Substitutions in a nanobody modeled against a bacterial peptidase A2 domain-containing protein

The surface covered by the nanobody consisted of exposed strands and the loops around them, with a tryptophan near a serine-rich loop and an acidic turn leading into a partly hydrophobic strand. The target was a bacterial peptidase A2 domain-containing protein, possibly a single domain of it. All structures and binding effects were computed, and none was tested experimentally.

Target sequence: MITKVKIKFISPIDGSVSDTPTEHAIPVVPLTVWPSSSKDINVYKPNGLKAGAYALIDTGADLCYVDSDFADDLKLPIAEKTTVSGATSTIETTVRHAVISFTEDERVFSTELTSVPLVSNGRKFQVVFGMQLIKMGALTMDFSNQVFELTFFN

Starting nanobody sequence: QVQLVESGGGLVQAGGSLRLSCAASGRTDILDMVGWFRQAQGKEREFVATILLGPGKTYYTNSVKGRFTISRDDATNTVYLQMNSLKPEDTAIYYCAAGRIGENTNVRDPRYYDYWGQGTQVTVSS

Backbone model:
Amino acid sequence: MITKVKIKFISPIDGSVSDTPTEHAIPVVPLTVWPSSSKDINVYKPNGLKAGAYALIDTGADLCYVDSDFADDLKLPIAEKTTVSGATSTIETTVRHAVISFTEDERVFSTELTSVPLVSNGRKFQVVFGMQLIKMGALTMDFSNQVFELTFFN
Amino acid sequence: QVQLVESGGGLVQAGGSLRLSCAASGRTDILDMVGWFRQAQGKEREFVATILLGPGKTYYTNSVKGRFTISRDDATNTVYLQMNSLKPEDTAIYYCAAGRIGENTNVRDPRYYDYWGQGTQVTVSS
């Protein structure tokens, strides 16, 4: 079974989204995020919380990240404490358990997302997909043929 | 550790309706998804419908969209498949299946479902 997820392009300036690359737009996928129901969180009860988001496709990141306020609003369970080093600072934060799905797709992923400030820093996306997720499939960014997709096999 | 029991199958005329039930028992708190698969005589088992227990999101195979509805009752740990406007092509053994969501899960693929019921026969006559 092959599943293809269309990549869209979001303006870092005003957050507008297009199916084709516009000047300065960056690659994102739309998705839904909700709390994990079953991992190490024995007291978690499904409460219907879920939210739509855009995830940046970032081959330059090893891990996946989630906006801190978005994660708190969804009540994503905390897996552990950690630190994240940026270019100018290091922050103490948490790793969150989450389930993600692409809006028009049958694939769902139980994953860990490291909480960081994104939206408060002006980003137009709530999630970062690093290589941890990208390497589970294939990334196609073919500007010549206008094919922009993530492909998951089996 | 998890047991699934289907009920509600039977013989029905084309255009009729039937409701299948899947009662789950045991460690049901570990389940993330419950779905229905069917197998017609001489054919491969195929996906029918699934519900994700956390968000309540539902998935259907194209041939049943608009006719079948999957739902759940958390108080009784039971998942239902309401089948309306039944066609002879819907004749099959219907299996309830349940599983967890892993790092890369296809909800339409039976390989991601760890627990299966015994199946219930649905026969649609003309």
């Amino acid at each position: 079974m092959i599943t293809k997820v269309k990549i869209k392009f979001i303006s870092p300036i005003d957050g507008s989204v297009s199916d084709t690359p516009t000047e300065h737009a960056i690659p994102v996928v739309p998705l839904t995020v909700w709390p994990s129901s079953s991992k190490d969180i024995n007291v978690y009860k499904p409460n219907g919380l879920k939210a739509g988001a855009y995830a940046l496709i970032d081959t330059g990141a090893d891990l996946c990240y989630v906006d801190s306020d978005f994660a708190d609003d969804l009540k994503l369970p905390i897996a552990e404490k950690t630190t994240v080093s940026g270019a100018t600072s290091t922050i103490e934060t948490t790793v969150r358990h989450a389930v993600i799905s692409f809006t028009e797709d049958e694939r769902v992923f139980s994953t860990e997302l490291t909480s960081v400030p994104l939206v408060s820093n002006g980003r137009k996306f709530q999630v970062v997909f690093g290589m941890q997720l990208i390497k589970m499939g294939a990334l196609t960014m073919d500007f010549s043929n206008q094919v922009f997709e993530l492909t998951f096999f089996n | 550790q998890v047991q699934l029991v289907e009920s509600g199958g039977g013989l029905v005329q084309a255009g009729g309706s039937l409701r299948l039930s899947c009662a789950a028992s045991g460690r049901t708190d570990i389940l993330d998804m419950v779905g229905w698969f069917r197998q017609a005589q001489g054919k491969e088992r195929e996906f029918v419908a699934t519900i994700l227990l956390g968000p309540g999101k539902t998935y259907y195979t194209n041939s049943v969209k608009g006719r079948f509805t999957i739902s759940r009752d958390d108080a009784t740990n039971t998942v239902y498949l309401q089948m309306n406007s039944l066609k002879p092509e819907d004749t099959a053994i219907y299996y309830c299946a349940a599983g967890r969501i892993g790092e890369n899960t296809n909800v339409r693929d039976p390989r991601y479902y760890d627990y299966w019921g015994q199946g219930t026969q649905v026969t649609v006559s003309s």

Numbering is sequential along each chain and follows no antibody scheme. Each step introduced substitutions into the working design, the best nanobody up to that point, and was compared with it.

Step 1 introduced G54E in CDR2, where the glycine had only grazed target P46 and G48. Predicted affinity held steady, and the substitution was not kept. The glutamate packed against P46 and formed a backbone hydrogen bond to target W34, while binder D32 lost its hydrogen bond to target S37. The position apparently had room for a side chain, but this acidic one brought no net benefit.

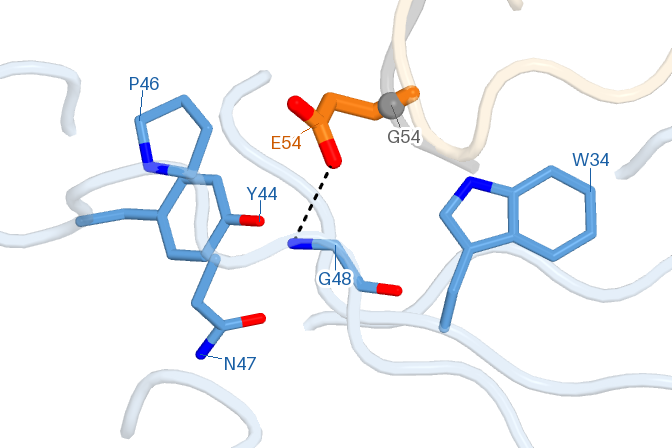
G54E beside target W34, P46 and G48, with the old side chain in gray, the new one in orange and target residues in blue. In every panel, a dashed line is a polar contact in that particular model; the text counts only contacts that most of the models share.

Step 2 tested N106R in CDR3. The asparagine had made only slight contact with target M1, E106 and R107. The variant performed better in the model and became the working design. The arginine packed against all of these residues, formed a salt bridge with E106 and hydrogen-bonded to the backbone of target N154. Its longer reach probably filled space that asparagine had left open, although it also placed a positive charge near that of target R107.

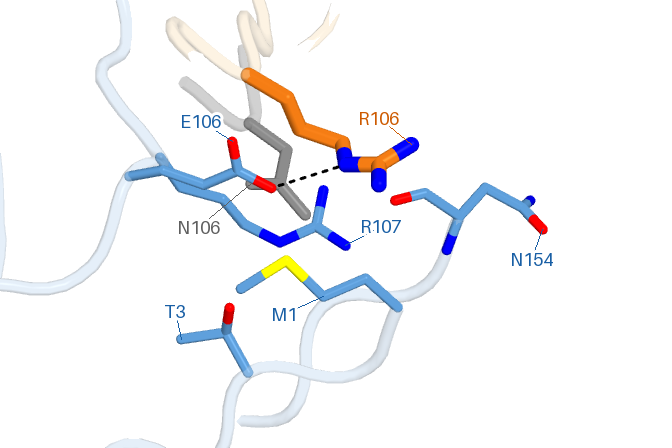
N106R among target M1, E106, R107 and N154.

Step 3 combined K57H and Y59R in CDR2. K57 had formed a salt bridge with target E104, and Y59 had rested lightly on the acidic turn, target E104 to E106. The pair improved predicted binding and was carried forward. H57 packed on target W34 and hydrogen-bonded to target K50 and D105, while R59 formed a salt bridge with D105 and a hydrogen bond to the E104 backbone. Arginine plausibly suited the acidic turn and histidine its mixed-charge border, but their contributions were not separated. The gain came despite binder R106 losing its salt bridge.

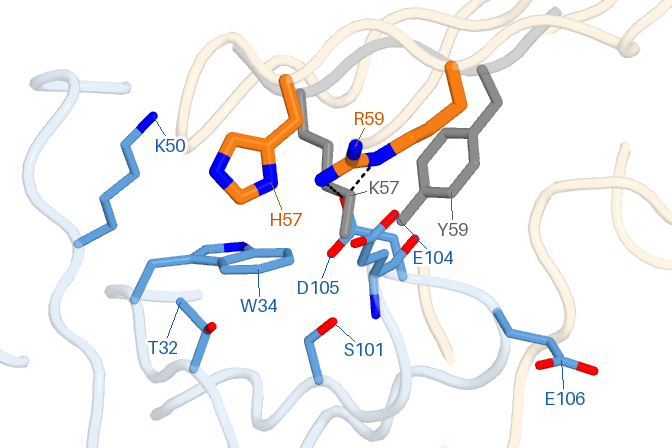
K57H and Y59R near target W34, K50, E104 and D105.

Step 4 paired H57T with N104E in CDR3. H57 had linked target W34, K50 and D105, and N104 had hydrogen-bonded to target R107 while packing on F109 and M136. Relative to the working design, the pair lowered predicted affinity sharply and was discarded. T57 barely reached K50, whereas the new glutamate kept the packing and formed a salt bridge with R107. Either the lost histidine contacts or a charge placed against hydrophobic residues could have outweighed that salt bridge.

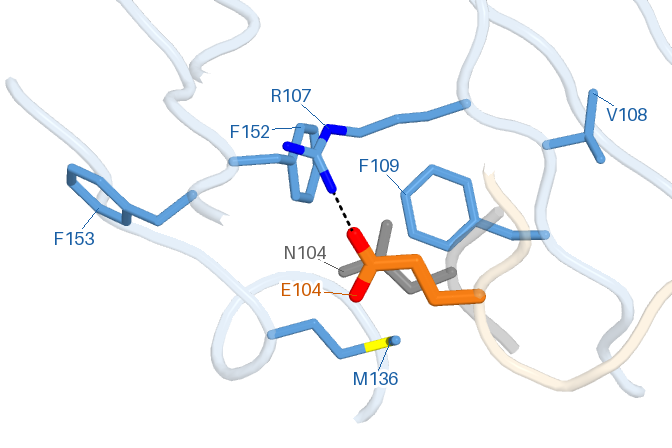
N104E beside target R107, F109 and M136.

Step 5 introduced L52A in CDR2 and R111K in CDR3. L52 had packed on target W34 and D105, while R111 had only brushed target N154. The variant was predicted to associate far less readily and was not kept. A52 scarcely touched the leucine's former partners, and K111 made no steady contact. Lost hydrophobic cover over W34 was the likelier cause, although the substitutions were not tested separately.

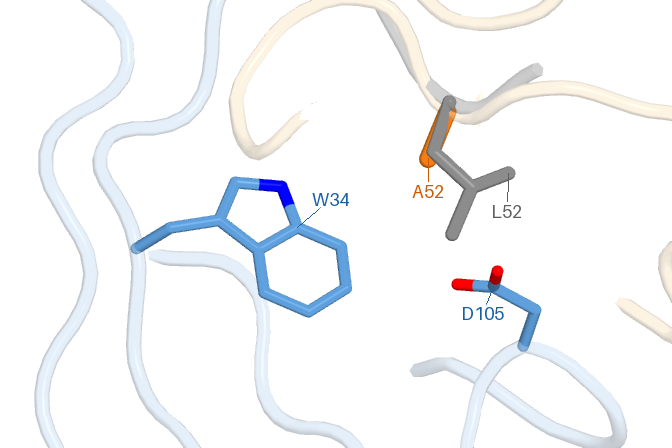
L52A next to target W34 and D105.

Step 6 combined L31I in CDR1 with R106L. L31 had lacked any steady target contact, and R106 had packed on target M1, R107 and N154. Predicted binding was improved, and both substitutions entered the working design. L106 kept the packing on M1 and R107 without the like-charge repulsion, suggesting that this site needed bulk more than charge. Backbone hydrogen bonds also appeared between target S37 and binder D29, I31 and D32, and framework R72 bonded to the backbone of target V43. Either substitution could have supplied the gain.

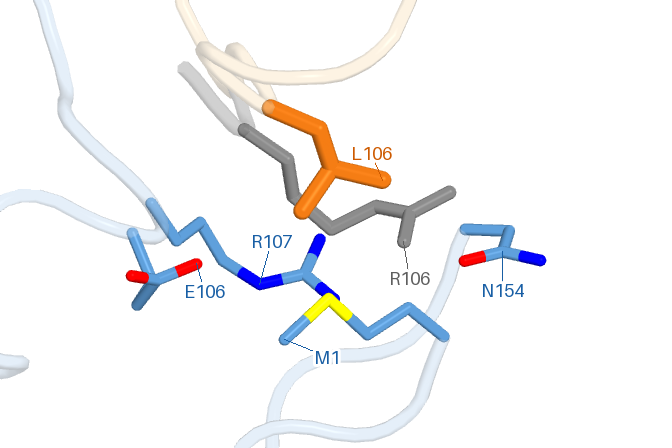
R106L among target M1, E106, R107 and N154.

Step 7 tested L52W, replacing the leucine that lay against target W34 and D105. Predicted affinity fell steeply, and the leucine was retained. The tryptophan packed on target W34 and V108, but the nanobody shifted and CDR1 lost the hydrogen bonds to S37 gained in step 6. The large ring probably could not fit without displacing the binder. Together with step 5, this pointed to a site sized for a medium hydrophobic side chain.

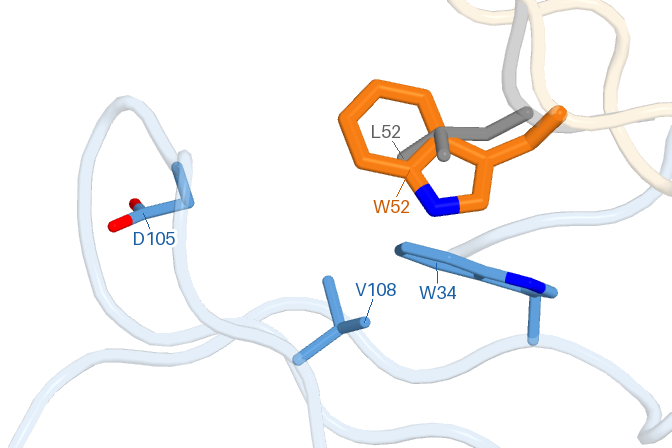
L52W beside target W34, D105 and V108.

Step 8 introduced R59Y and L106N, restoring the starting residues at both positions. R59 had engaged target E104 and D105, and L106 had packed on target M1 and R107. The variant performed far worse in the model and was discarded. Y59 packed on target E106 but could not replace the salt bridge, N106 barely reached its neighbors, and CDR1 again lost hydrogen bonds to S37. The result was consistent with the earlier gains at these positions, without showing which mattered more.

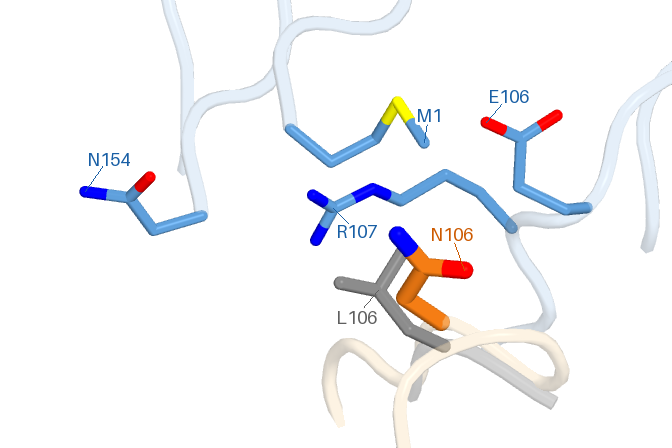
L106N among target M1, E106, R107 and N154.

Step 9 tested L53D in CDR2, where the leucine had packed on target V43 and Y44. The substitution severely impaired predicted binding and was not kept. The nanobody shifted, and the aspartate hydrogen-bonded to target S37 and formed a backbone hydrogen bond to W34, while CDR1 lost bonds to S37. A short, charged side chain was probably a poor replacement on this hydrophobic patch, even with new polar partners.

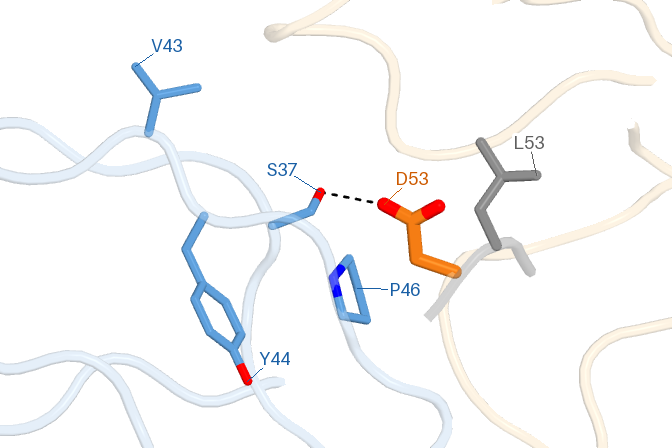
L53D near target S37, V43 and Y44.

Step 10 introduced T105V in CDR3. The threonine had packed on target V108 and paired with it through a backbone hydrogen bond. The substitution lowered predicted affinity and was discarded. Valine preserved both interactions, so the local contacts did not explain the decline. Some distant hydrogen bonds to target S37 and V43 were lost, and the threonine hydroxyl may have helped to hold the loop in shape.

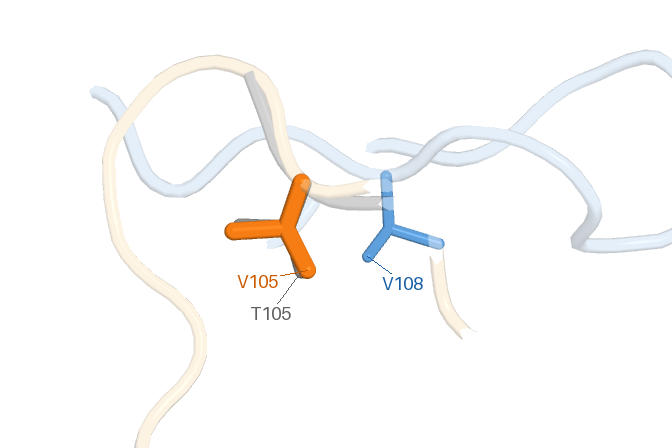
T105V against target V108.

Step 11 paired G54R with G102A in CDR3. G54 had lightly touched target W34, V43 and G48, and G102 had formed a backbone hydrogen bond with target S110. The variant was predicted to associate much less readily and was not kept. R54 packed on target W34, S36, S37 and I41 and bonded to the S36 backbone, while A102 kept the bond to S110. CDR1 lost hydrogen bonds to S37, possibly because the arginine crowded that loop, although strain from replacing G102 could not be excluded.

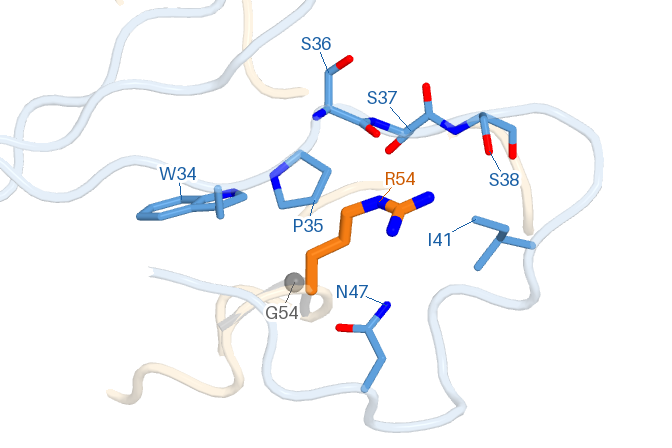
G54R among target W34, S36, S37 and I41.

Step 12 combined D32Y in CDR1 with R100N in CDR3. Both original residues had hydrogen-bonded to the backbone of target S37. Predicted binding was greatly impaired, and the pair was discarded. The model could not place the variant reliably, so no new contacts could be assigned. Changing both polar partners of the serine-rich loop at once may have removed an anchor.

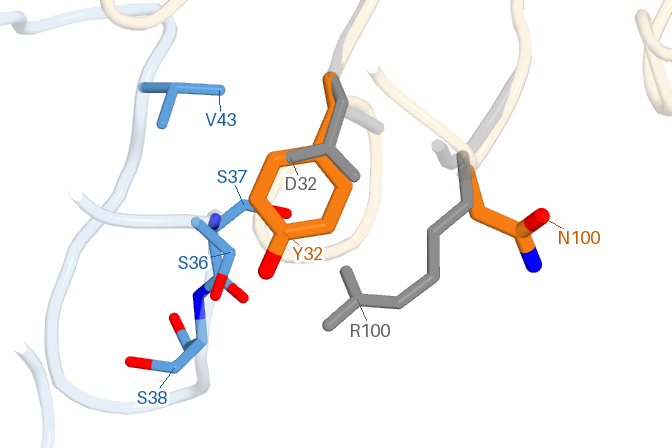
D32Y and R100N near target S36, S37 and S38, with the variant laid onto the earlier design's pose.

Step 13 introduced G54I together with G99A in CDR3. G54 had made only glancing contact with target W34, V43 and G48, and G99 had made no steady contact. Predicted affinity went up, and the variant became the working design. I54 packed on target W34, P35, S37, I41 and V43 and formed a backbone hydrogen bond with G48. Binder D29 gained a backbone bond with target S38, and R59 formed salt bridges with target E104 and E106. Isoleucine probably suited this largely nonpolar hollow better than glutamate or arginine had. A99 remained out of contact but might have contributed by stiffening CDR3.

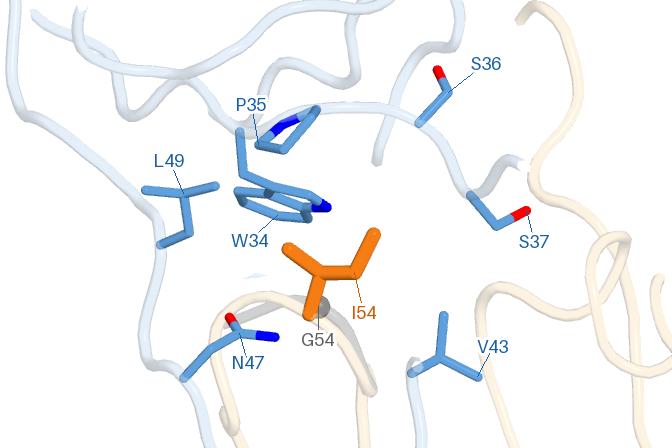
G54I among target W34, P35, S37 and V43.

Step 14 tested I31V with V107I in CDR3. I31 had only skimmed target S37, V43 and Y44, while V107 had packed on target E106 and V108 and formed a backbone hydrogen bond with E106. The variant performed on par with the working design in the model and was not adopted. V31 remained peripheral, and I107 kept the valine's contacts while also reaching target D105. Both positions seemed to tolerate a small change in size.

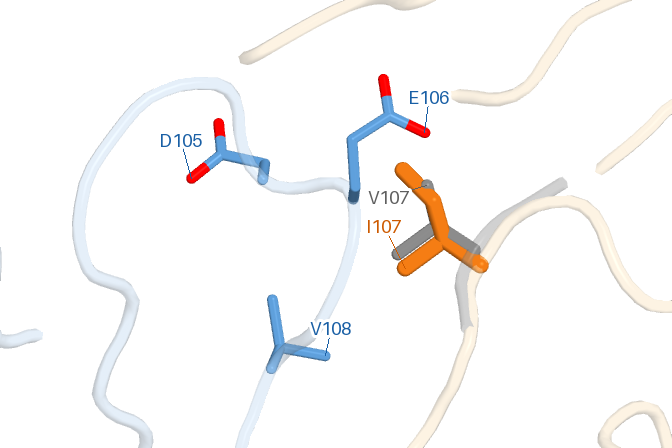
V107I beside target D105, E106 and V108.

Step 15 combined R100K and I101V in CDR3. R100 had hydrogen-bonded to target S37, and I101 had packed on target V99, V108, F109 and S110. The pair did not appreciably move predicted binding, and the working design stayed as it was. Both new residues reproduced the old contacts, presumably because lysine still supplied a long hydrogen-bond donor and valine a branched hydrophobic group.

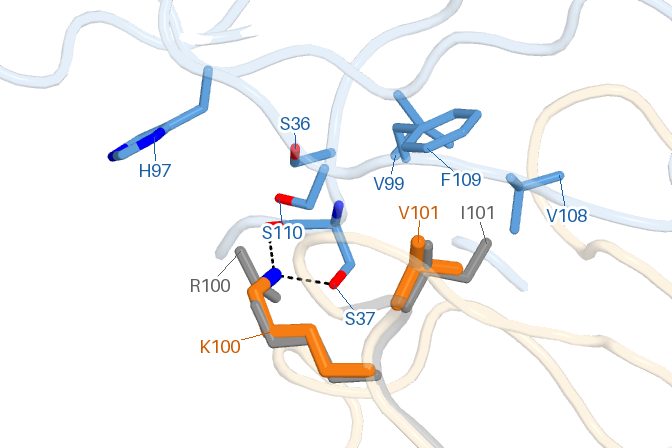
R100K and I101V near target S37, V99, V108, F109 and S110.

Step 16 paired I30Q in CDR1 with P55F in CDR2. I30 had barely reached target S37, and P55 had packed on target W34 and K50. The pair lowered predicted affinity substantially and was discarded. Q30 made no steady contact, and F55 extended its packing to target G48 and L49, but binder D29 and D32 lost hydrogen bonds to the serine-rich loop. Removing the proline may have loosened the CDR2 turn, or the glutamine may have disturbed CDR1.

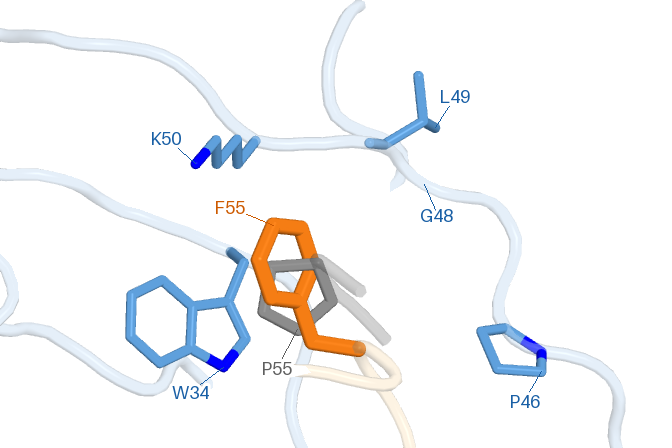
P55F beside target W34, G48, L49 and K50.

The best design overall was the one from step 13, which differed from the start by L31I, G54I, K57H, Y59R, G99A and N106L. Its predicted binding was far better than that of the starting nanobody, and its interface was modeled with confidence.

Final nanobody sequence: QVQLVESGGGLVQAGGSLRLSCAASGRTDIIDMVGWFRQAQGKEREFVATILLIPGHTRYTNSVKGRFTISRDDATNTVYLQMNSLKPEDTAIYYCAAARIGENTLVRDPRYYDYWGQGTQVTVSS

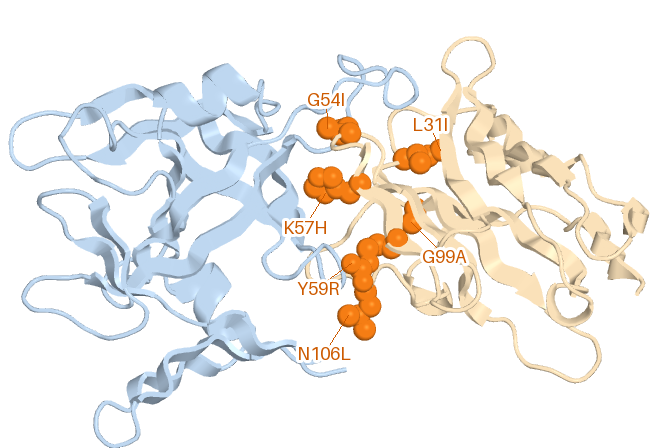
The whole final complex, with the target in pale blue, the binder in pale orange and the side chains that differ from the start as orange spheres.

The predictions favored a binder that covered target W34 and the nearby I41 and V43 with medium hydrophobic side chains: leucines at 52 and 53, isoleucine at 54 and proline at 55. At the acidic turn, they favored binder H57 between target K50 and D105, with R59 supplying a positive charge. Along the adjoining strand, the favored design paired the backbones of binder G102, T105 and V107 with target S110, V108 and E106. It also had a branched hydrophobic residue at 101, a neutral N104 against target F109 and M136, and leucine at 106 against target M1 and R107. At the serine-rich loop, it kept D32 and a long basic residue at 100 as partners for target S37, while framework residues covered target Y44.

The predictions disfavored tryptophan at binder position 52, aspartate at 53 and valine at 105. Less certainly, since they were tested in pairs, they disfavored shrinking 52 or 57, placing arginine at 54 or glutamate at 104, and replacing P55. Added contacts or salt bridges did not ensure a predicted gain, and most of the disfavored variants had lost CDR1 hydrogen bonds to target S37, which marked that loop as a contact to preserve.